# Side-chain replacements in a minibinder against a TusA family sulfurtransferase

The target was a sulfurtransferase of the TusA family from Cyanophyceae, and the binding site lay mostly on its helices. The binder was a helical miniprotein of 70 residues. All structures and binding effects described here were predicted by computation, and none was measured.

Target sequence: MSASCSRSWPVTTAARGTRPITGAACSVACSASVTDLDLRGTPCPLNYIRTKLALEGLAPGATLQVSLDRGEPEQMVGEGLLHAGHGVVVEPHPLDSGAVVLHVTVDG

Starting binder sequence: PPRPDRAALLALFRALDELIEAAKTNRRAARRAARRFRRELRRASGRFNRRTFRELERYVDEILRRFLRA

The two are predicted to dock like this:
């Protein structure tokens, strides 16, 4: 029945975001289905492509967390996402001083 | 003013955005957007190594294949 429906891009491997967020993060909605994507070491524009494809698999209003190296990756991907109309918030990476995390909303 | 490679990357990102959206509408629009993306990629060719170009072409082909299966 649903053999060929929403199977256009399988995100079940790494970018699915099926992580145990329910145990610790009950601050905002307790159901924050946050997908994270680690693109440190991934050059422009591959990092942007990976980000856009991950966003296409998310529902409106969902958030994608993207880890990027500081400098050109951070600046270029962030600017591209803002120009595309996404909401973007940049924070330092908690475990890597050479990286940042972009919190990207689908319906920017 | 931004470095030339920055402007080229932003133009490439915008062309990618248009390709993704066009691929959801119809084949003619998707082909037009893909030509624009490849033009911007050639304009930026001095910034990317051969492996990156190969992966970019692979992603474009996947976008066209997956979204044009209407």
């Amino acid at each position: 029945m649903s053999a060929s429906c929403s199977r256009s891009w399988p995100v079940t491997t790494a970018a699915r975001g099926t992580r145990p967020i329910t145990g610790a993060a009950c601050s905002v909605a307790c159901s924050a289905s946050v997908t994270d994507l680690d693109l440190r070491g991934t050059p422009c524009p591959l990092n942007y492509i990976r980000t856009k494809l991950a966003l296409e698999g998310l529902a409106p209003g969902a958030t994608l967390q993207v880890s990027l190296d500081r400098g050109e990756p951070e600046q270029m991907v962030g600017e591209g996402l803002l120009h595309a109309g996404h909401g973007v918030v940049v924070e330092p990476h908690p475990l890597d001083s050479g990286a940042v995390v972009l919190h990207v909303t689908v319906d920017g | 003013p931004p470095r030339p490679d920055r402007a080229a990357l932003l133009a490439l990102f915008r062309a990618l955005d248009e390709l993704i959206e066009a691929a959801k509408t119809n084949r003619r629009a998707a082909r037009r957007a893909a030509r624009r993306f490849r033009r911007e990629l050639r304009r930026a060719s001095g910034r990317f190594n051969r492996r990156t170009f190969r992966e970019l072409e692979r992603y474009v082909d996947e976008i066209l294949r997956r979204f044009l299966r209407a």

On the target, C44, P45, L46, Y48, I49, L53 and M76 formed a largely nonpolar surface, accompanied by charged residues such as R50, K52, E56 and E79. The binder met this site mainly with its first and third helices. Each variant was compared with the template, meaning the best design up to that point.

## R66M

Binder R66, in the third helix, had no persistent contact with the target. Replacing it with the uncharged methionine left predicted binding unchanged. M66 made no lasting contact either, which suggested that the charge here mattered little. Arginine was retained.

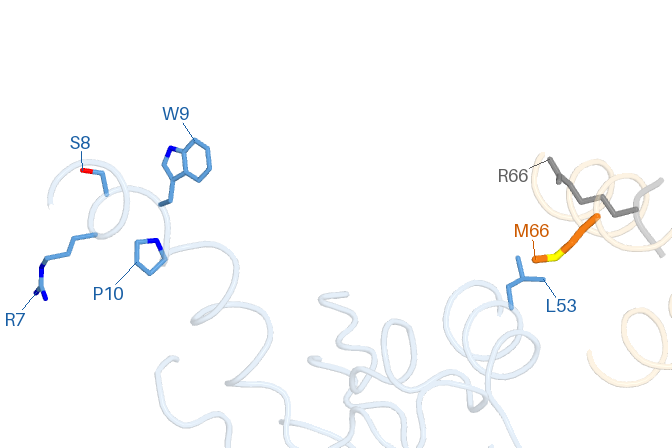
R66M is shown near target R7, S8, W9, P10 and L53, with the old side chain in gray, the new one in orange and target residues in blue. Dashes in these pictures mark polar contacts in a single prediction; only those that persist from model to model count as bonds in the text.

## L9M

In the first helix, binder L9 rested against target C44, P45 and M76. With methionine in its place, predicted affinity stayed about level. M9 touched the same residues, so the patch appeared to accept either a branched or an unbranched nonpolar side chain. The template kept leucine.

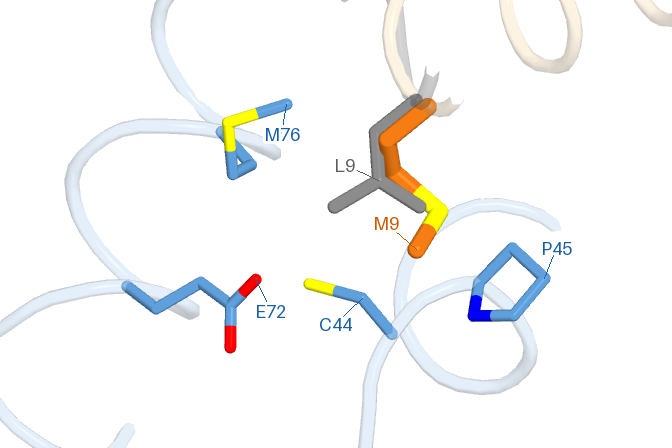
L9M is shown with target C44, P45, E72 and M76.

## L16M

Further along that helix, binder L16 lay against target Y48 and I49. Predicted binding was improved when it became methionine, and this variant became the template. M16 kept the contact with I49 but lost the one with Y48. Its flexible side chain may have settled more easily than leucine, although the contacts alone did not explain the gain.

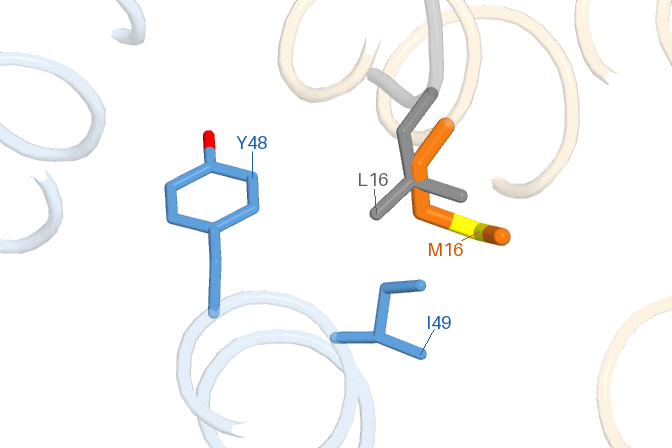
L16M is shown beside target Y48 and I49.

## F48W

Binder F48, in the loop before the third helix, leaned on target P45. Enlarging it to tryptophan gave a predicted loss, and phenylalanine stayed. W48 had no consistent contact with the target. Aromatic rings often pair well with proline, but the larger indole probably could not take up the position of the phenyl ring.

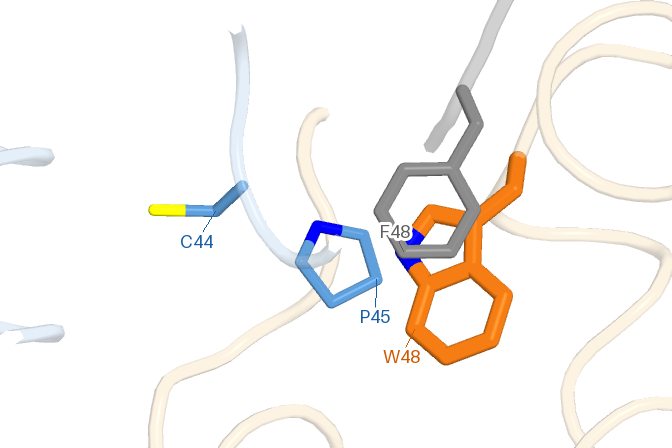
F48W is shown with target C44 and P45.

## R14L

In the template, R14 of the binder's first helix lay against target H83 and formed a hydrogen bond with it. Predicted affinity fell with leucine at this position, so the replacement was dropped. L14 still touched H83, but its hydrocarbon side chain could not form a hydrogen bond. The missing polar interaction was the likely cause.

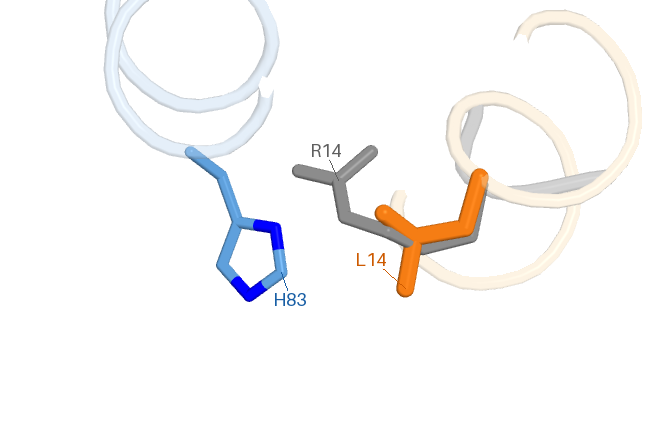
R14L is shown beside target H83, with the old binder superimposed on the new pose.

## E62D

Binder E62, in the third helix, had no regular partner on the target. Shortening it to aspartate, which preserves the negative charge, had no appreciable effect on predicted binding. D62 also lacked a partner, so side-chain length seemed unimportant here. Glutamate remained.

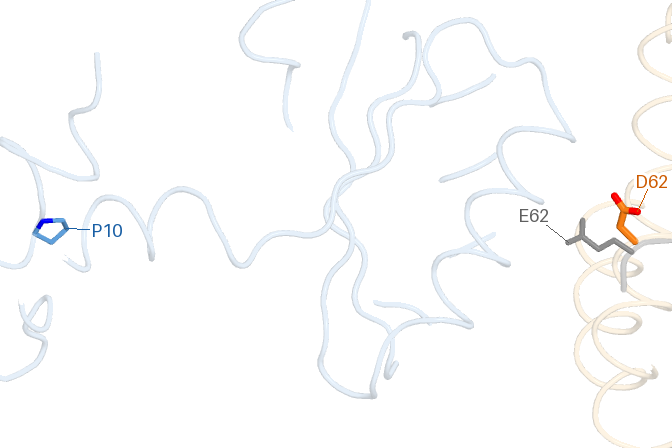
E62D is shown near target P10.

## R66K

Binder R66, still without a stable target contact, was next replaced by lysine. Predicted affinity was essentially the same, and the template was not altered. Like methionine earlier, lysine formed no lasting contact, consistent with a position that contributed little whether charged or neutral.

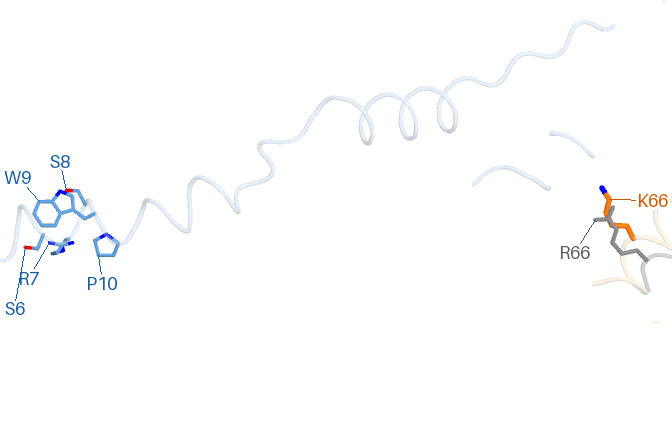
R66K is shown near target S6, R7, S8, W9 and P10.

## P1S

Binder P1 began the N-terminal loop and made no sustained contact with the target. Its replacement by serine produced a predicted gain and was carried forward alongside L16M. S1 did not engage the target either, so the contacts offered no explanation. Serine allows more backbone freedom than proline, but any link to the outcome was speculative.

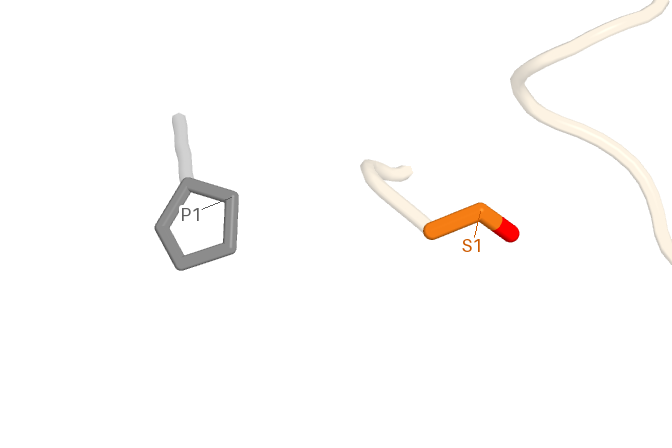
P1S is shown with the old binder superimposed on the new pose and no target residue close enough to be drawn.

## K24H

Binder K24, in the first helix, formed a salt bridge with target E56. The histidine variant was expected to be a weaker binder and was set aside. H24 touched E56 and hydrogen-bonded to it, and binder E21 no longer sat close to that like-charged residue. Histidine is mostly uncharged at neutral pH, however, and these changes apparently failed to compensate for the lost ion pair.

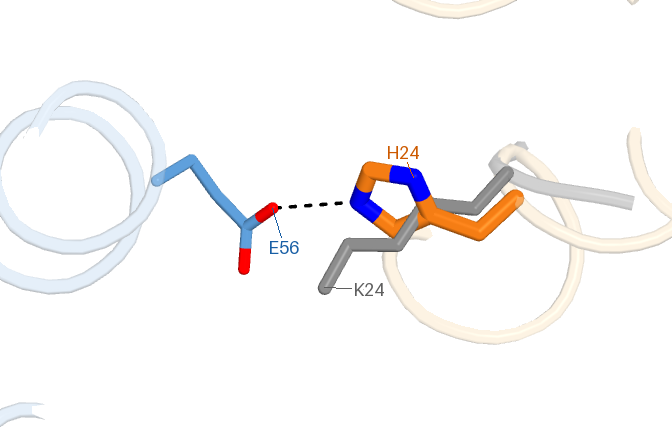
K24H is shown with target E56, the old binder being superimposed on the new pose.

## I20L

In the template, I20 of the binder's first helix contacted target L53 and E56. Exchanging it for its isomer leucine left predicted binding much as it was. L20 lay against target K52 instead, while binder F37 gained a contact with target I49. The packing seemed to have been redistributed without net benefit, and isoleucine was kept.

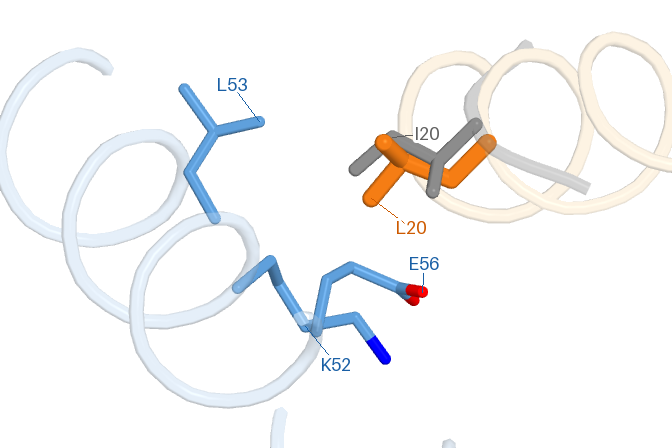
I20L is shown among target K52, L53 and E56.

## L56T

Binder L56, in the third helix, sat against target P45 and L46. When it was replaced by the smaller, more polar threonine, predicted affinity increased, and L56T joined the template. T56 only grazed target P45, L46 and I49, and binder L9 lost its contact with P45. Added contact therefore could not account for the gain. One possibility was that leucine had crowded this part of the interface.

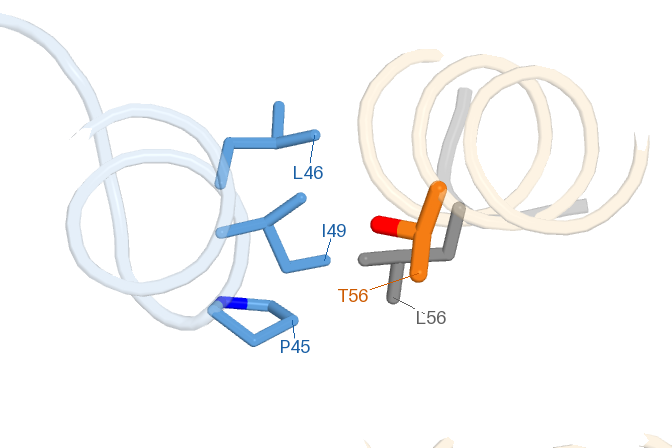
L56T is shown with target P45, L46 and I49.

## M16F

Binder M16, which touched target I49, was replaced by phenylalanine. There was neither a predicted gain nor a predicted loss, so methionine stayed. F16 reached target I49, K52 and L53, and binder T56 came into firmer contact with I49, but binder I20 lost L53. These shifts may have offset one another. Since the rigid ring did as well as methionine, flexibility alone was unlikely to explain the earlier gain at this position.

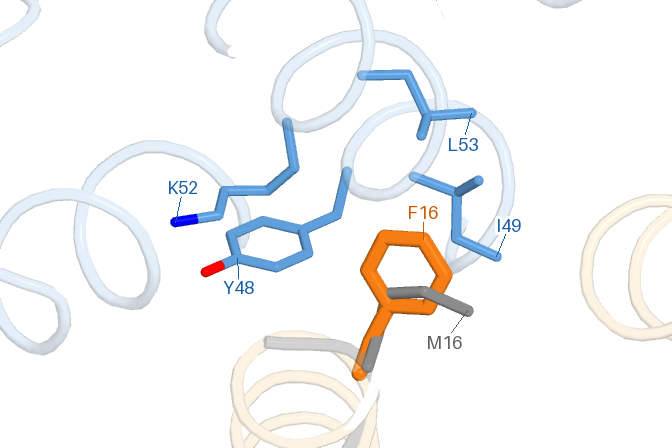
M16F is shown with target Y48, I49, K52 and L53, the old binder being superimposed on the new pose.

## L10F

Binder L10, in the first helix, lay across target M76 and E79. Predicted binding was unchanged by phenylalanine. F10 met the same residues, suggesting that there was room for a ring but little to gain from it. Leucine was retained.

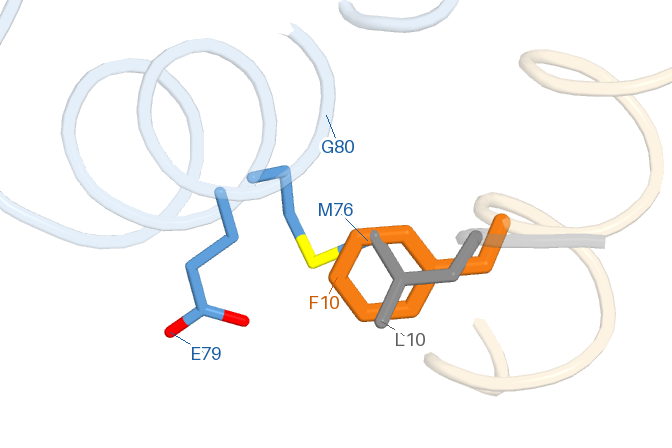
L10F is shown with target M76, E79 and G80.

## I20L in the template containing T56

Binder I20, still against target L53 and E56, was again replaced by leucine. Predicted affinity held steady, and isoleucine remained. L20 once more moved to target K52, this time without a new contact from binder F37. The isomers appeared about equally acceptable in both backgrounds.

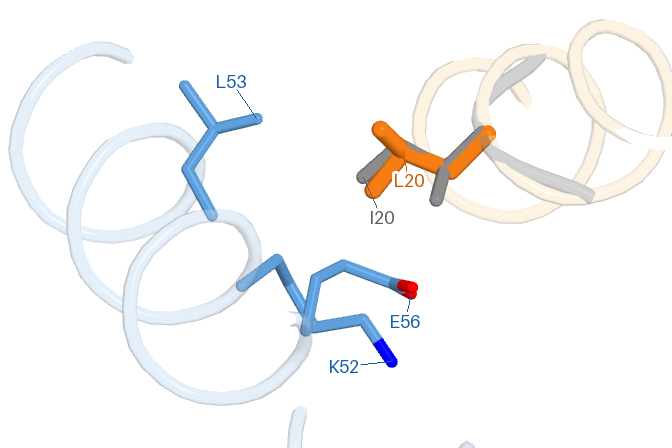
I20L is shown in this template with target K52, L53 and E56.

## R47K

Binder R47, in the second helix, formed a salt bridge with target E72. The lysine variant was expected to bind about as well as the template and was not adopted. K47 kept the positive charge but held no steady contact with the target. This particular salt bridge therefore seemed to contribute little.

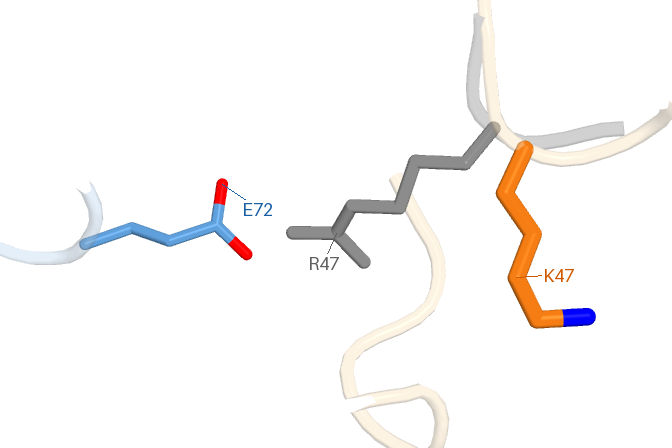
R47K is shown with target E72.

## E21F

Binder E21, in the first helix, placed its negative charge close to that of target E56. Replacement by phenylalanine made no real difference to predicted binding. The like-charge pairing disappeared, and F21 found no lasting partner. Any repulsion may have been mild, perhaps because binder K24 also lay beside E56. The template kept glutamate.

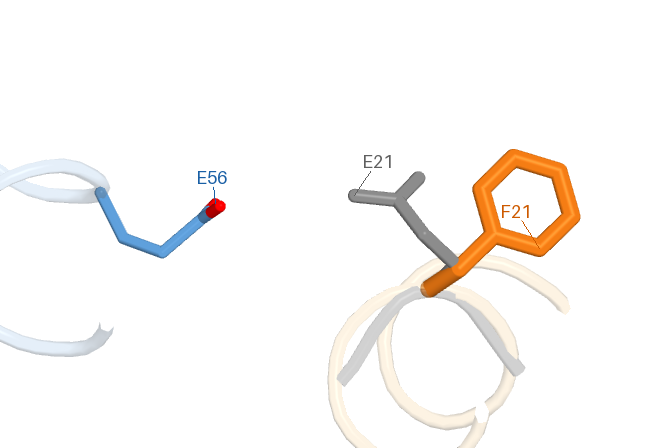
E21F is shown near target E56.

## L10R

Binder L10, resting on target M76 and E79, was next changed to arginine. Predicted affinity neither rose nor fell appreciably, and leucine stayed. R10 lay against E79 and formed a salt bridge with it, but gave up M76. Binder R6 lost its own bridge to E79, and binder I20 lost contact with target L53. The new ion pair seemed merely to substitute for an existing one.

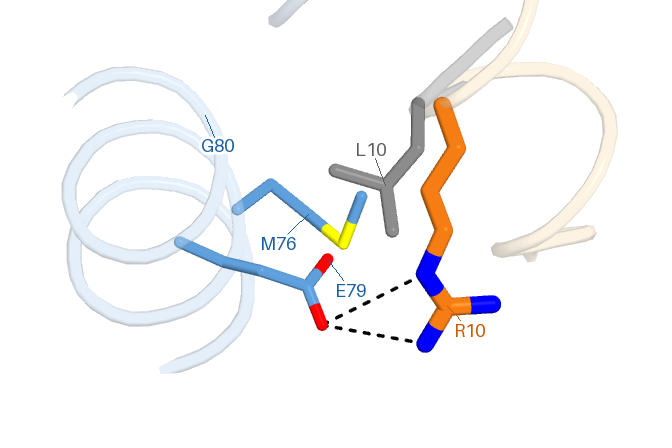
L10R is shown with target M76, E79 and G80.

## F13M

Binder F13, in the first helix, contacted target C44, P45, Y48 and M76. With methionine there, predicted binding remained comparable. M13 held on to Y48 and M76 but no longer reached C44 or P45. A sizable nonpolar side chain evidently could serve without being aromatic. Phenylalanine was kept.

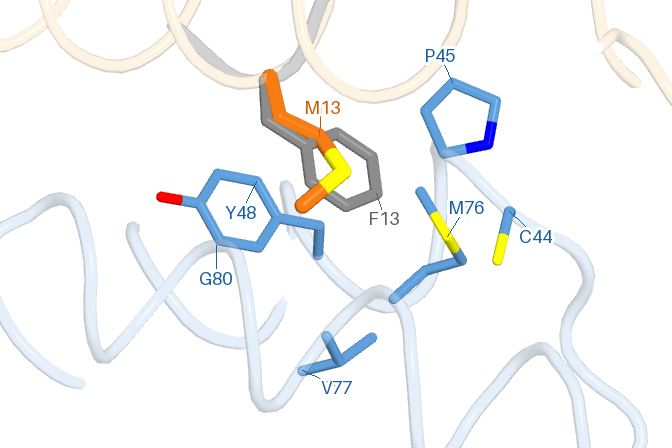
F13M is shown among target C44, P45, Y48, M76, V77 and G80.

## L10W

Binder L10, in contact with target M76 and E79, was replaced by tryptophan. Predicted affinity was again unchanged, and the template stood. W10 preserved those contacts and extended to target G80 and H83. Together with the phenylalanine and arginine variants, this suggested an accommodating position where covering more surface brought no clear advantage.

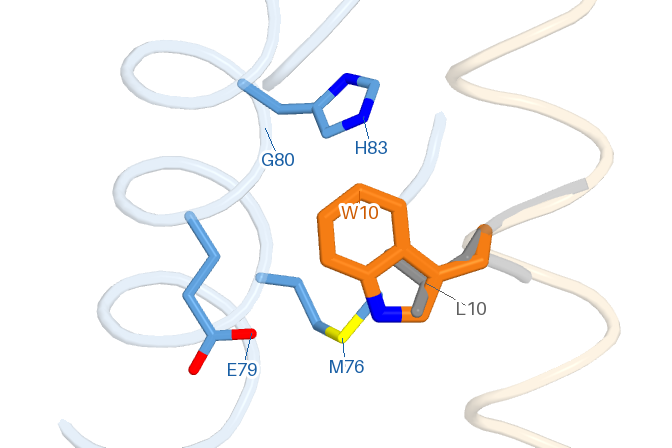
L10W is shown with target M76, E79, G80 and H83, the old binder being superimposed on the new pose.

## The resulting design

The best design carried P1S+L16M+L56T. Its predicted binding was greatly improved over the starting design, and its interface was modelled with confidence.

Final binder sequence: SPRPDRAALLALFRAMDELIEAAKTNRRAARRAARRFRRELRRASGRFNRRTFRETERYVDEILRRFLRA

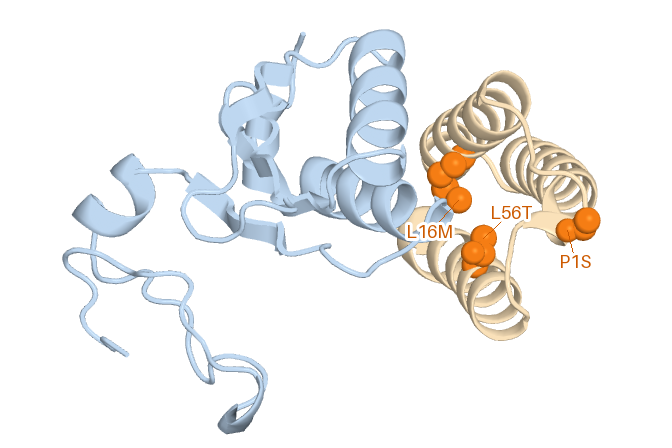
The final complex is shown with the target in pale blue, the binder in pale orange and the side chains that differ from the start as orange spheres.

## What the target wants from a binder

The predictions favored nonpolar side chains over the target's hydrophobic surface. Binder L9, L10, L12 and F13 together covered target C44, P45, Y48 and M76, while M16 and I20 met I49 and L53. Methionine served equally well at binder positions 9 and 13, as did leucine at 20, and position 10 also accepted aromatic residues or arginine. At position 16, methionine or phenylalanine was preferable to leucine.

Near target P45 and L46, the models favored restraint in size: phenylalanine over tryptophan at binder position 48, and threonine over leucine at 56. Serine was preferred to proline at position 1, for no evident structural reason.

Among polar contacts, the predictions supported a hydrogen-bonding arginine at binder position 14 facing target H83 and a positive lysine at 24 facing target E56. Leucine and histidine, respectively, were replacements to avoid there. The bridge from binder R47 to target E72 appeared dispensable, and the changes at binder positions 21, 62 and 66 offered nothing.

Other contacts belonged to the modelled interface but were never varied, so their importance remained untested. Binder R6 paired with target E79, and binder D17 with target Y48 and K52. In the binder's third helix, T52, E55, Y59, I63 and F67 lay along the target stretch from P43 to E56. Overall, the predictions favored well-fitted nonpolar packing with selected polar partners, and gave no reward for extra bulk or extra contacts alone.